# Fitting a minibinder to an anti-sigma factor antagonist

The target, a bacterial anti-sigma factor antagonist, presents a largely helical surface where hydrophobic side chains lie beside serines and charged residues. An 83-residue minibinder covers this patch with its second and third helices. None of these designs has been made or tested, so every structure and binding effect here is computed.

Target sequence: MASNFTITFEKGIVKIDLPSRLDATNTEGLQNDLKQFIGKKVEKLVFIATNLEYISSAGLRVIIFAKQKIGVDAHIFLIGASDAILNVVKMSGLDNFMTIQDSF

Starting binder: SSIEEKALKILRKMLRELHQELEKKRRKNGGKLTKKDRRELRKLYKKLFDKMIDIAEILAEEGGKDEIDKALEKFIELRKEFQ

Folding the sequences together gives this model.
């Protein structure tokens, strides 16, 4: 049981409920779970970050993976991120391809 | 693999470019960055980050995830120096 991520796909929307940490211990599991959406028509890719307290470089890489493999033509959202998470996202440059919102 | 080696060389060269530009601008102004310097460094960072995204895709397919993670850490560390 490598993955504990809640992921839904309905009506072209992939929603990913991120846990409190996204780091090297769980990013491979998330990436493996996301592979099921490769080749599907995804209109919106939504990262629910309301519980997210920490993200490492491995976490950033998995978001990049999702963008590249699933979200090429999708509108990508980061929802409910704390100031700490927003600082990491903006400093890394990921905000260049995400819409940052409090709610979806 | 040869593809992985080439991708890693490009990634390292990109990090070196960012670091060298940062240090060049610091030396010019006695260790301080002007507002213009910061804007130019941000533009360079954005260009390199876009390329890094492409390189990360190649490396992920070749098994280079650890090297991507290390590069991201270093890019972010450098980025913090010219907020």
């Amino acid at each position: 049981m490598a993955s504990n991520f809640t992921i839904t796909f309905e009506k072209g929307i992939v929603k990913i409920d991120l846990p409190s940490r996204l780091d090297a211990t769980n990013t491979e599991g998330l990436q493996n779970d996301l592979k099921q959406f490769i080749g599907k028509k995804v209109e919106k890719l939504v990262f629910i970050a309301t519980n997210l307290e920490y993200i490492s470089s491995a976490g950033l890489r998995v978001i990049i993976f999702a963008k590249q493999k699933i979200g090429v033509d999708a509108h990508i959202f980061l929802i409910g991120a704390s100031d700490a998470i927003l600082n990491v996202v903006k400093m890394s440059g990921l905000d260049n391809f995400m819409t940052i919102q409090d709610s979806f | 693999s040869s593809i992985e080696e080439k991708a890693l060389k490009i990634l390292r060269k990109m990090l070196r470019e960012l670091h060298q530009e940062l240090e060049k601008k610091r030396r010019k102004n006695g260790g301080k960055l002007t507002k213009k310097d910061r804007r130019e460094l941000r533009k360079l960072y954005k260009k390199l980050f876009d390329k890094m995204i492409d390189i990360a895709e190649i490396l992920a397919e070749e098994g280079g995830k650890d090297e991507i993670d290390k590069a991201l850490e270093k890019f972010i560390e450098l980025r913090k120096e010219f907020q």

Each round mutates the best design so far and is judged against it. Mutations always refer to the binder.

## Round 1: K46E, F49L and I76V

Are K46E, F49L and I76V predicted to impair binding? Yes, modelled binding suffers.

In the starting binder, F49 rests against target S92, G93 and L94, I76 meets target S92, and K46 grazes target N96. The variant cannot be placed reliably. Shrinking two hydrophobic side chains may leave this patch underfilled, but no single mutation can be blamed.

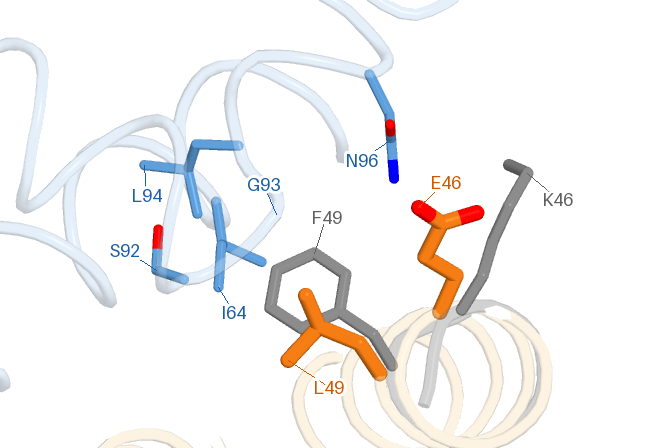
F49L and K46E near target S92, G93, L94 and N96, overlaid on the earlier pose, with old side chains gray, new ones orange and target residues blue. Each close-up shows one of several predicted models, with close polar atoms joined by dashes; the description keeps to bonds found in a majority of the models.

## Round 2: K65S and L72E

Would the K65S, L72E variant be expected to bind better or worse? Far worse, by prediction.

Binder K65 forms a salt bridge with target E28, while L72 nestles against target S57, R61 and I64. The variant has no dependable pose. Putting a charged glutamate in that leucine's partly hydrophobic seat is a plausible cause, though the lysine goes too.

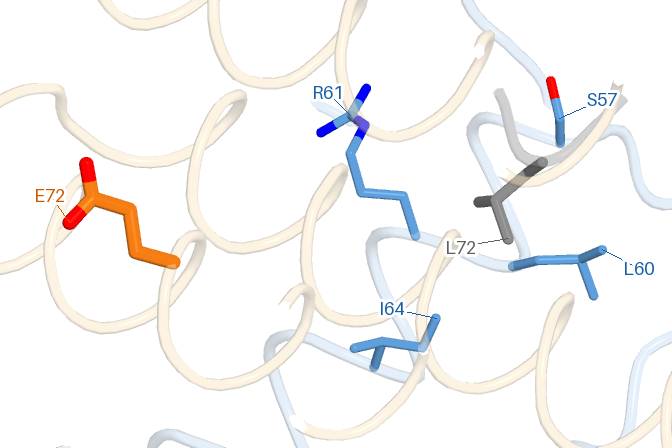
L72E overlaid on the earlier pose, beside target S57, L60, R61 and I64.

## Round 3: I53L, A60E and L72I

Would I53L, A60E and L72I strengthen the modelled grip? Yes, greatly, and all three carry forward.

Binder A60 has no steady partner, whereas its glutamate replacement hydrogen-bonds to target Q31 and forms a salt bridge with target R61. In helix 2, L53 keeps the isoleucine's contacts with target I64 and F97 and adds a backbone hydrogen bond with target Q68. In helix 3, I72 reaches target L60. Better hydrophobic fit and charge pairing could both contribute.

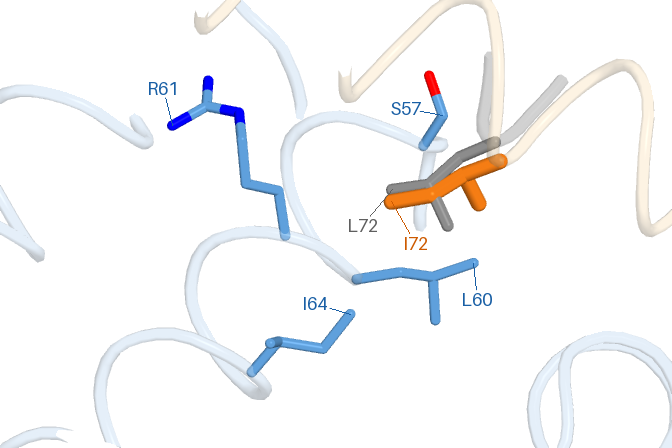
L72I beside target S57, L60, R61 and I64.

## Round 4: K9E and K65E

Which way do K9E and K65E shift predicted affinity? Steeply downward.

Binder position 9, in helix 1, has no steady target contact before or after. Binder K65 lies against the like-charged target R61, so glutamate might seem suitable, yet it only brushes that arginine. Binder I76 also loses touch with target M91. These changes do not readily explain so large a drop.

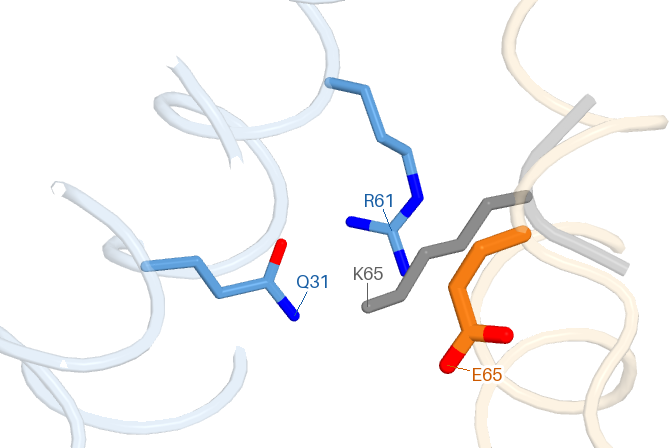
K65E near target Q31 and R61.

## Round 5: E60Q

Would you expect E60Q to destabilise the complex? No, predicted stability stays about the same, and the binder keeps E60.

The glutamine gives up the hydrogen bond to target Q31 and the salt bridge with target R61, leaning instead on target R61 and F65. A charge here appears dispensable when a similarly sized side chain makes other contacts.

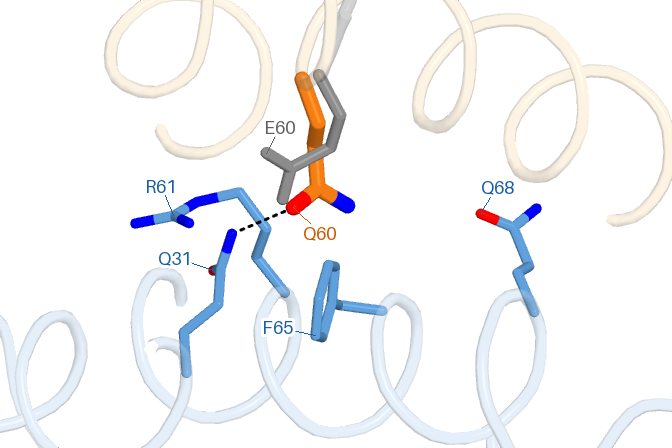
E60Q among target Q31, R61, F65 and Q68.

## Round 6: Y45H

Does the Y45H variant gain or lose predicted affinity? It gains a great deal and becomes the best design so far.

The tyrosine, in helix 2, hydrogen-bonds to the backbone of target M91 and S92, while the smaller histidine only skims them and target G93. Meanwhile, binder F49 extends its contacts to target N96 and F97, and binder E60 meets target F65. Perhaps the smaller ring lets the helix settle more snugly, outweighing the lost hydrogen bonds.

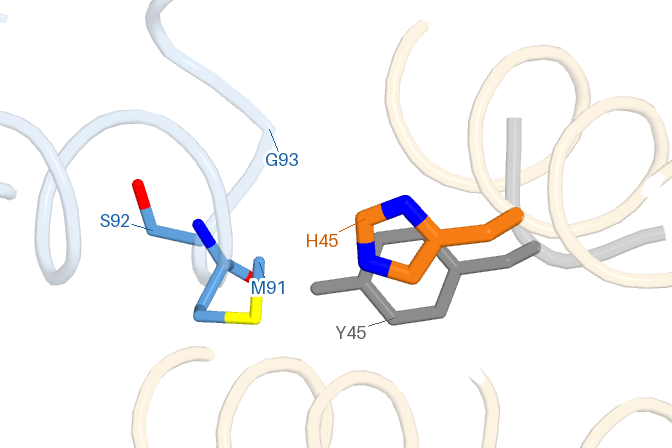
Y45H beside target M91, S92 and G93.

## Round 7: F49S and E73L

Do F49S and E73L impair modelled binding? Yes, it is predicted to weaken.

The binder's F49 ring spans target S92, G93, L94, N96 and F97. Serine retains only G93 and a hydrogen bond to N96. In helix 3, L73 still touches target S57 but lacks the glutamate's hydrogen bond to it. Either loss could matter.

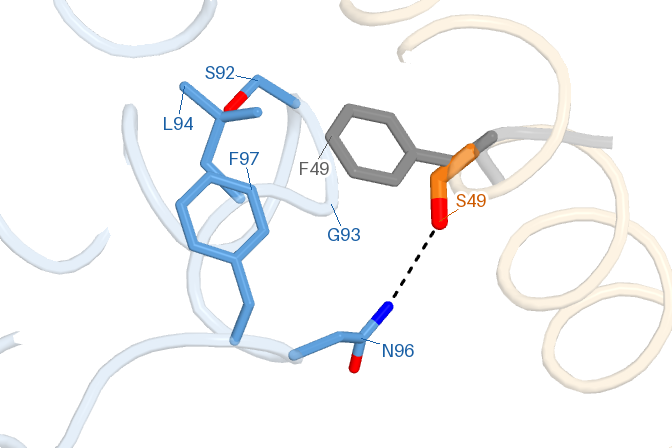
F49S near target S92, G93, L94, N96 and F97.

## Round 8: D69M

Should the D69M variant bind better or worse than the best design so far? Much worse, the prediction says.

Binder D69, in helix 3, tucks against target S57 and A58 and forms a salt bridge with target R61. With methionine, no trustworthy pose emerges. This lone mutation suggests that a longer, nonpolar side chain suits the spot poorly.

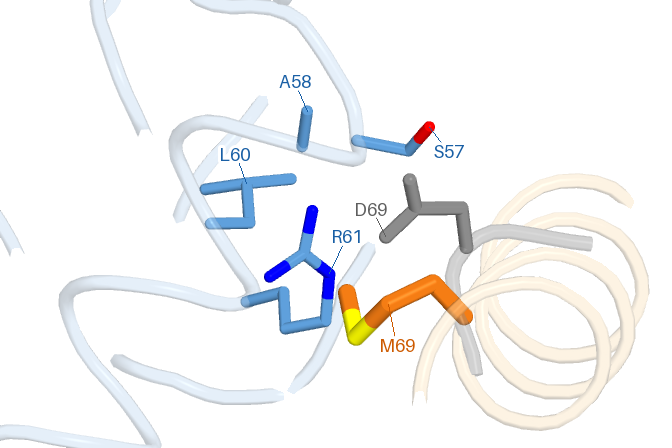
D69M overlaid on the earlier pose, near target S57, A58, L60 and R61.

## Round 9: K46N and E73K

Would K46N and E73K tighten the computed grip? No, they are predicted to loosen it.

Binder N46 hydrogen-bonds to target N96, which the lysine simply leans on. Binder K73 stays against target S57 but loses the hydrogen bond. That loss echoes round 7 and hints that the serine favors an acceptor, although neither round isolates it.

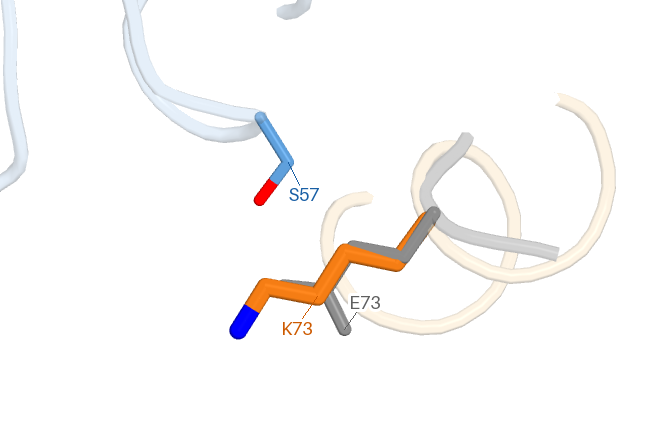
E73K beside target S57.

## Round 10: D69Q

In which direction does D69Q move predicted affinity? Sharply down.

Glutamine removes the charge that pairs with target R61 and lengthens the side chain beside target S57 and A58. The binder's placement again becomes uncertain. Polarity alone seems insufficient here, leaving length or charge as possible explanations.

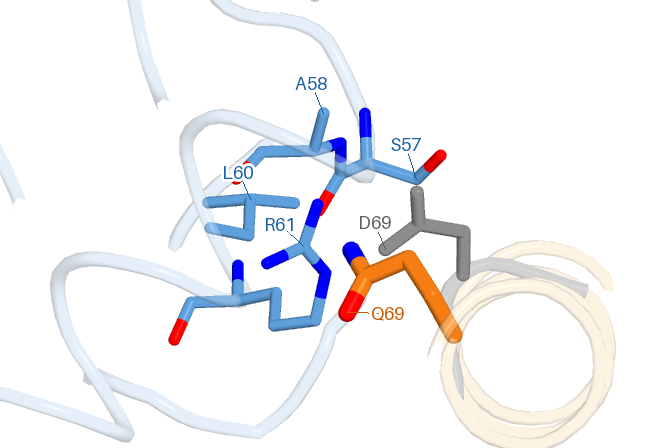
D69Q overlaid on the earlier pose, near target S57, A58, L60 and R61.

## Round 11: F49Q and K65L

Would you expect F49Q and K65L to destabilise the complex? Yes, it is likely less stable.

Of the patch the phenylalanine covers, binder Q49 touches only target G93. Binder L65 stays against target R61 but cannot pair with target E28, and the salt bridge from binder E60 to target R61 disappears. Each replacement of F49 has now accompanied a decline, suggesting the ring matters, though it never changes alone.

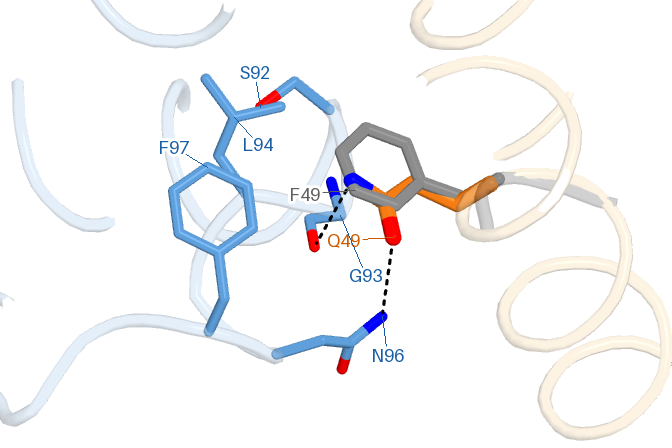
F49Q near target S92, G93, L94, N96 and F97.

## Round 12: K65Y

Does the K65Y variant gain or lose computed affinity? Neither, so it is not kept.

Tyrosine lies against target R61 without the lysine's like-charge clash. The salt bridge with target E28 goes, as does that between binder E60 and target R61. Since losing both costs little here, F49Q looks the likelier cause of round 11's decline.

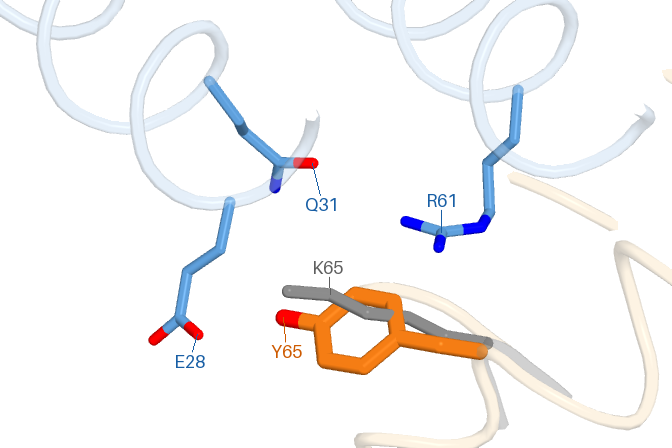
K65Y near target E28, Q31 and R61.

## Round 13: K65E and E73D

Are K65E and E73D predicted to impair binding? No, modelled binding is about unchanged, and neither is adopted.

Binder E65 rests on target R61 without the bridge to target E28. Binder D73, though shorter, preserves the hydrogen bond to target S57, consistent with an acceptor being useful. Glutamate at 65 is tolerated here, so round 4's drop may reflect K9E or the different surrounding sequence.

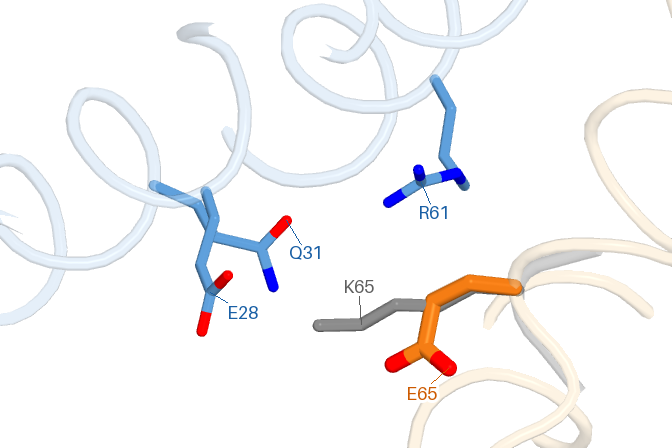
K65E near target E28, Q31 and R61.

## Round 14: A56S

Would the A56S variant be expected to bind better or worse? About the same, so the alanine stays.

Binder A56, in helix 2, lightly touches target I64. Serine does likewise and also grazes target Q68, but its hydroxyl finds no hydrogen bond with the target, which may explain the indifference.

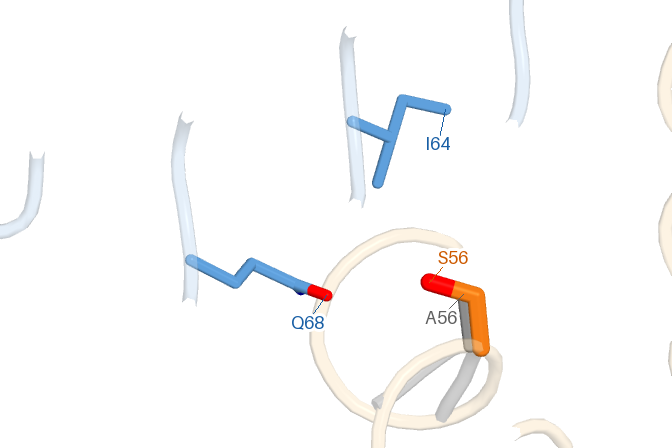
A56S near target I64 and Q68.

## Round 15: M52F and D69N

Would M52F and D69N strengthen the predicted grip? Yes, and both carry forward.

Binder N69 remains against target S57 and A58, exchanging the salt bridge with target R61 for a hydrogen bond. Binder F52, like the methionine, only brushes target I64. Nearby, binder D50 gains a hydrogen bond to target N96 as F49 loses that contact. Credit cannot be divided, but asparagine matches aspartate in size, suggesting that length, more than lost charge, troubles methionine and glutamine at 69.

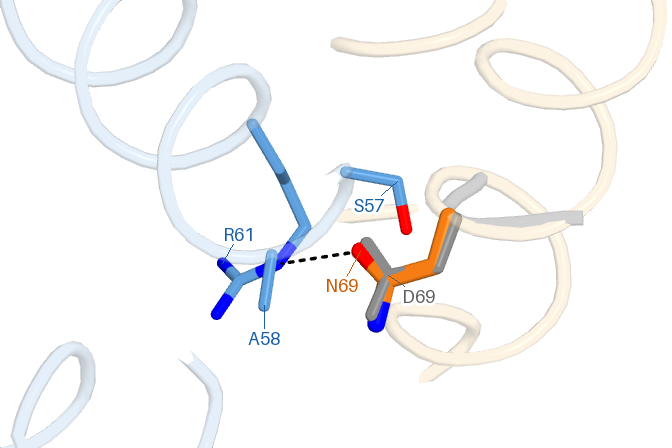
D69N beside target S57, A58 and R61.

## Round 16: F52D and R79W

Which way do F52D and R79W push predicted affinity? Far downward.

Binder F52 sits at the edge of target I64, and binder R79 lies along target M91. The variant yields no reliable pose. Aspartate may be unwelcome near a hydrophobic surface, or tryptophan too bulky, but the two effects cannot be separated.

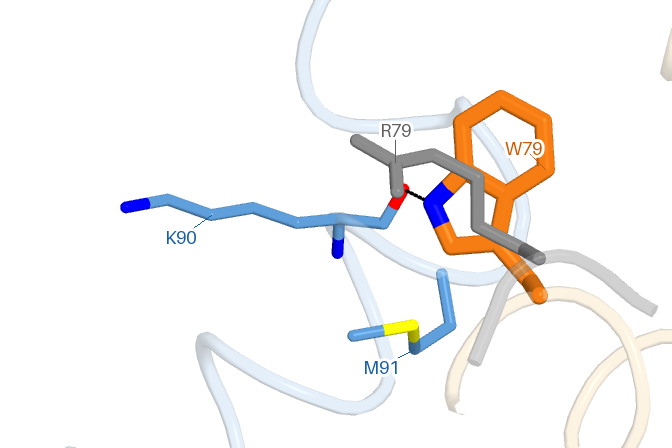
R79W overlaid on the earlier pose, near target K90 and M91.

## What this target wants from a binder

The best design overall comes from round 15 and carries Y45H, M52F, I53L, A60E, D69N and L72I. It is predicted to bind far better than the start, with a confidently modelled interface.

Final binder: SSIEEKALKILRKMLRELHQELEKKRRKNGGKLTKKDRRELRKLHKKLFDKFLDIAEILEEEGGKDEINKAIEKFIELRKEFQ

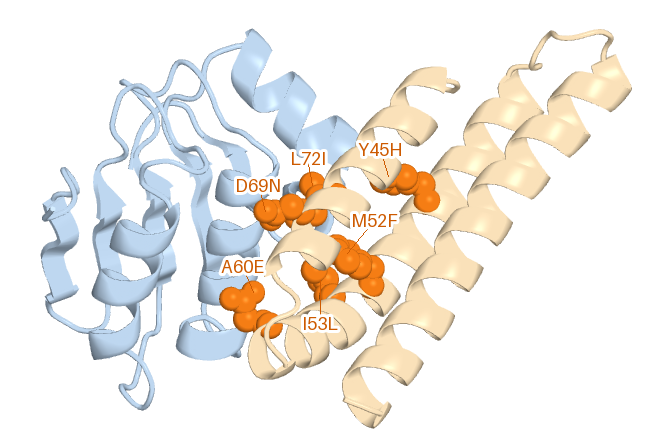
The final complex, with the target pale blue, the binder pale orange and side chains that differ from the start as orange spheres.

The predictions favor a hydrophobic centre: binder F49 over target S92 to L94 and F97, L53 against target I64 and F97, I72 beside target L60 and I64, and I76 against target M91 and S92. At binder position 45, they prefer histidine to tyrosine.

Around that centre, they favor a short polar residue at binder position 69, facing target R61, and probably a hydrogen-bond acceptor at 73 for target S57. Binder positions 56, 60 and 65 allow some variation. Binder E57 and E61 pair with target K69, but their importance is untested.

The clearest thing to avoid is a longer side chain at binder position 69. Smaller residues at 49, acidic residues at 52 or 72, and tryptophan at 79 also accompany weaker predicted binding, though always alongside other mutations.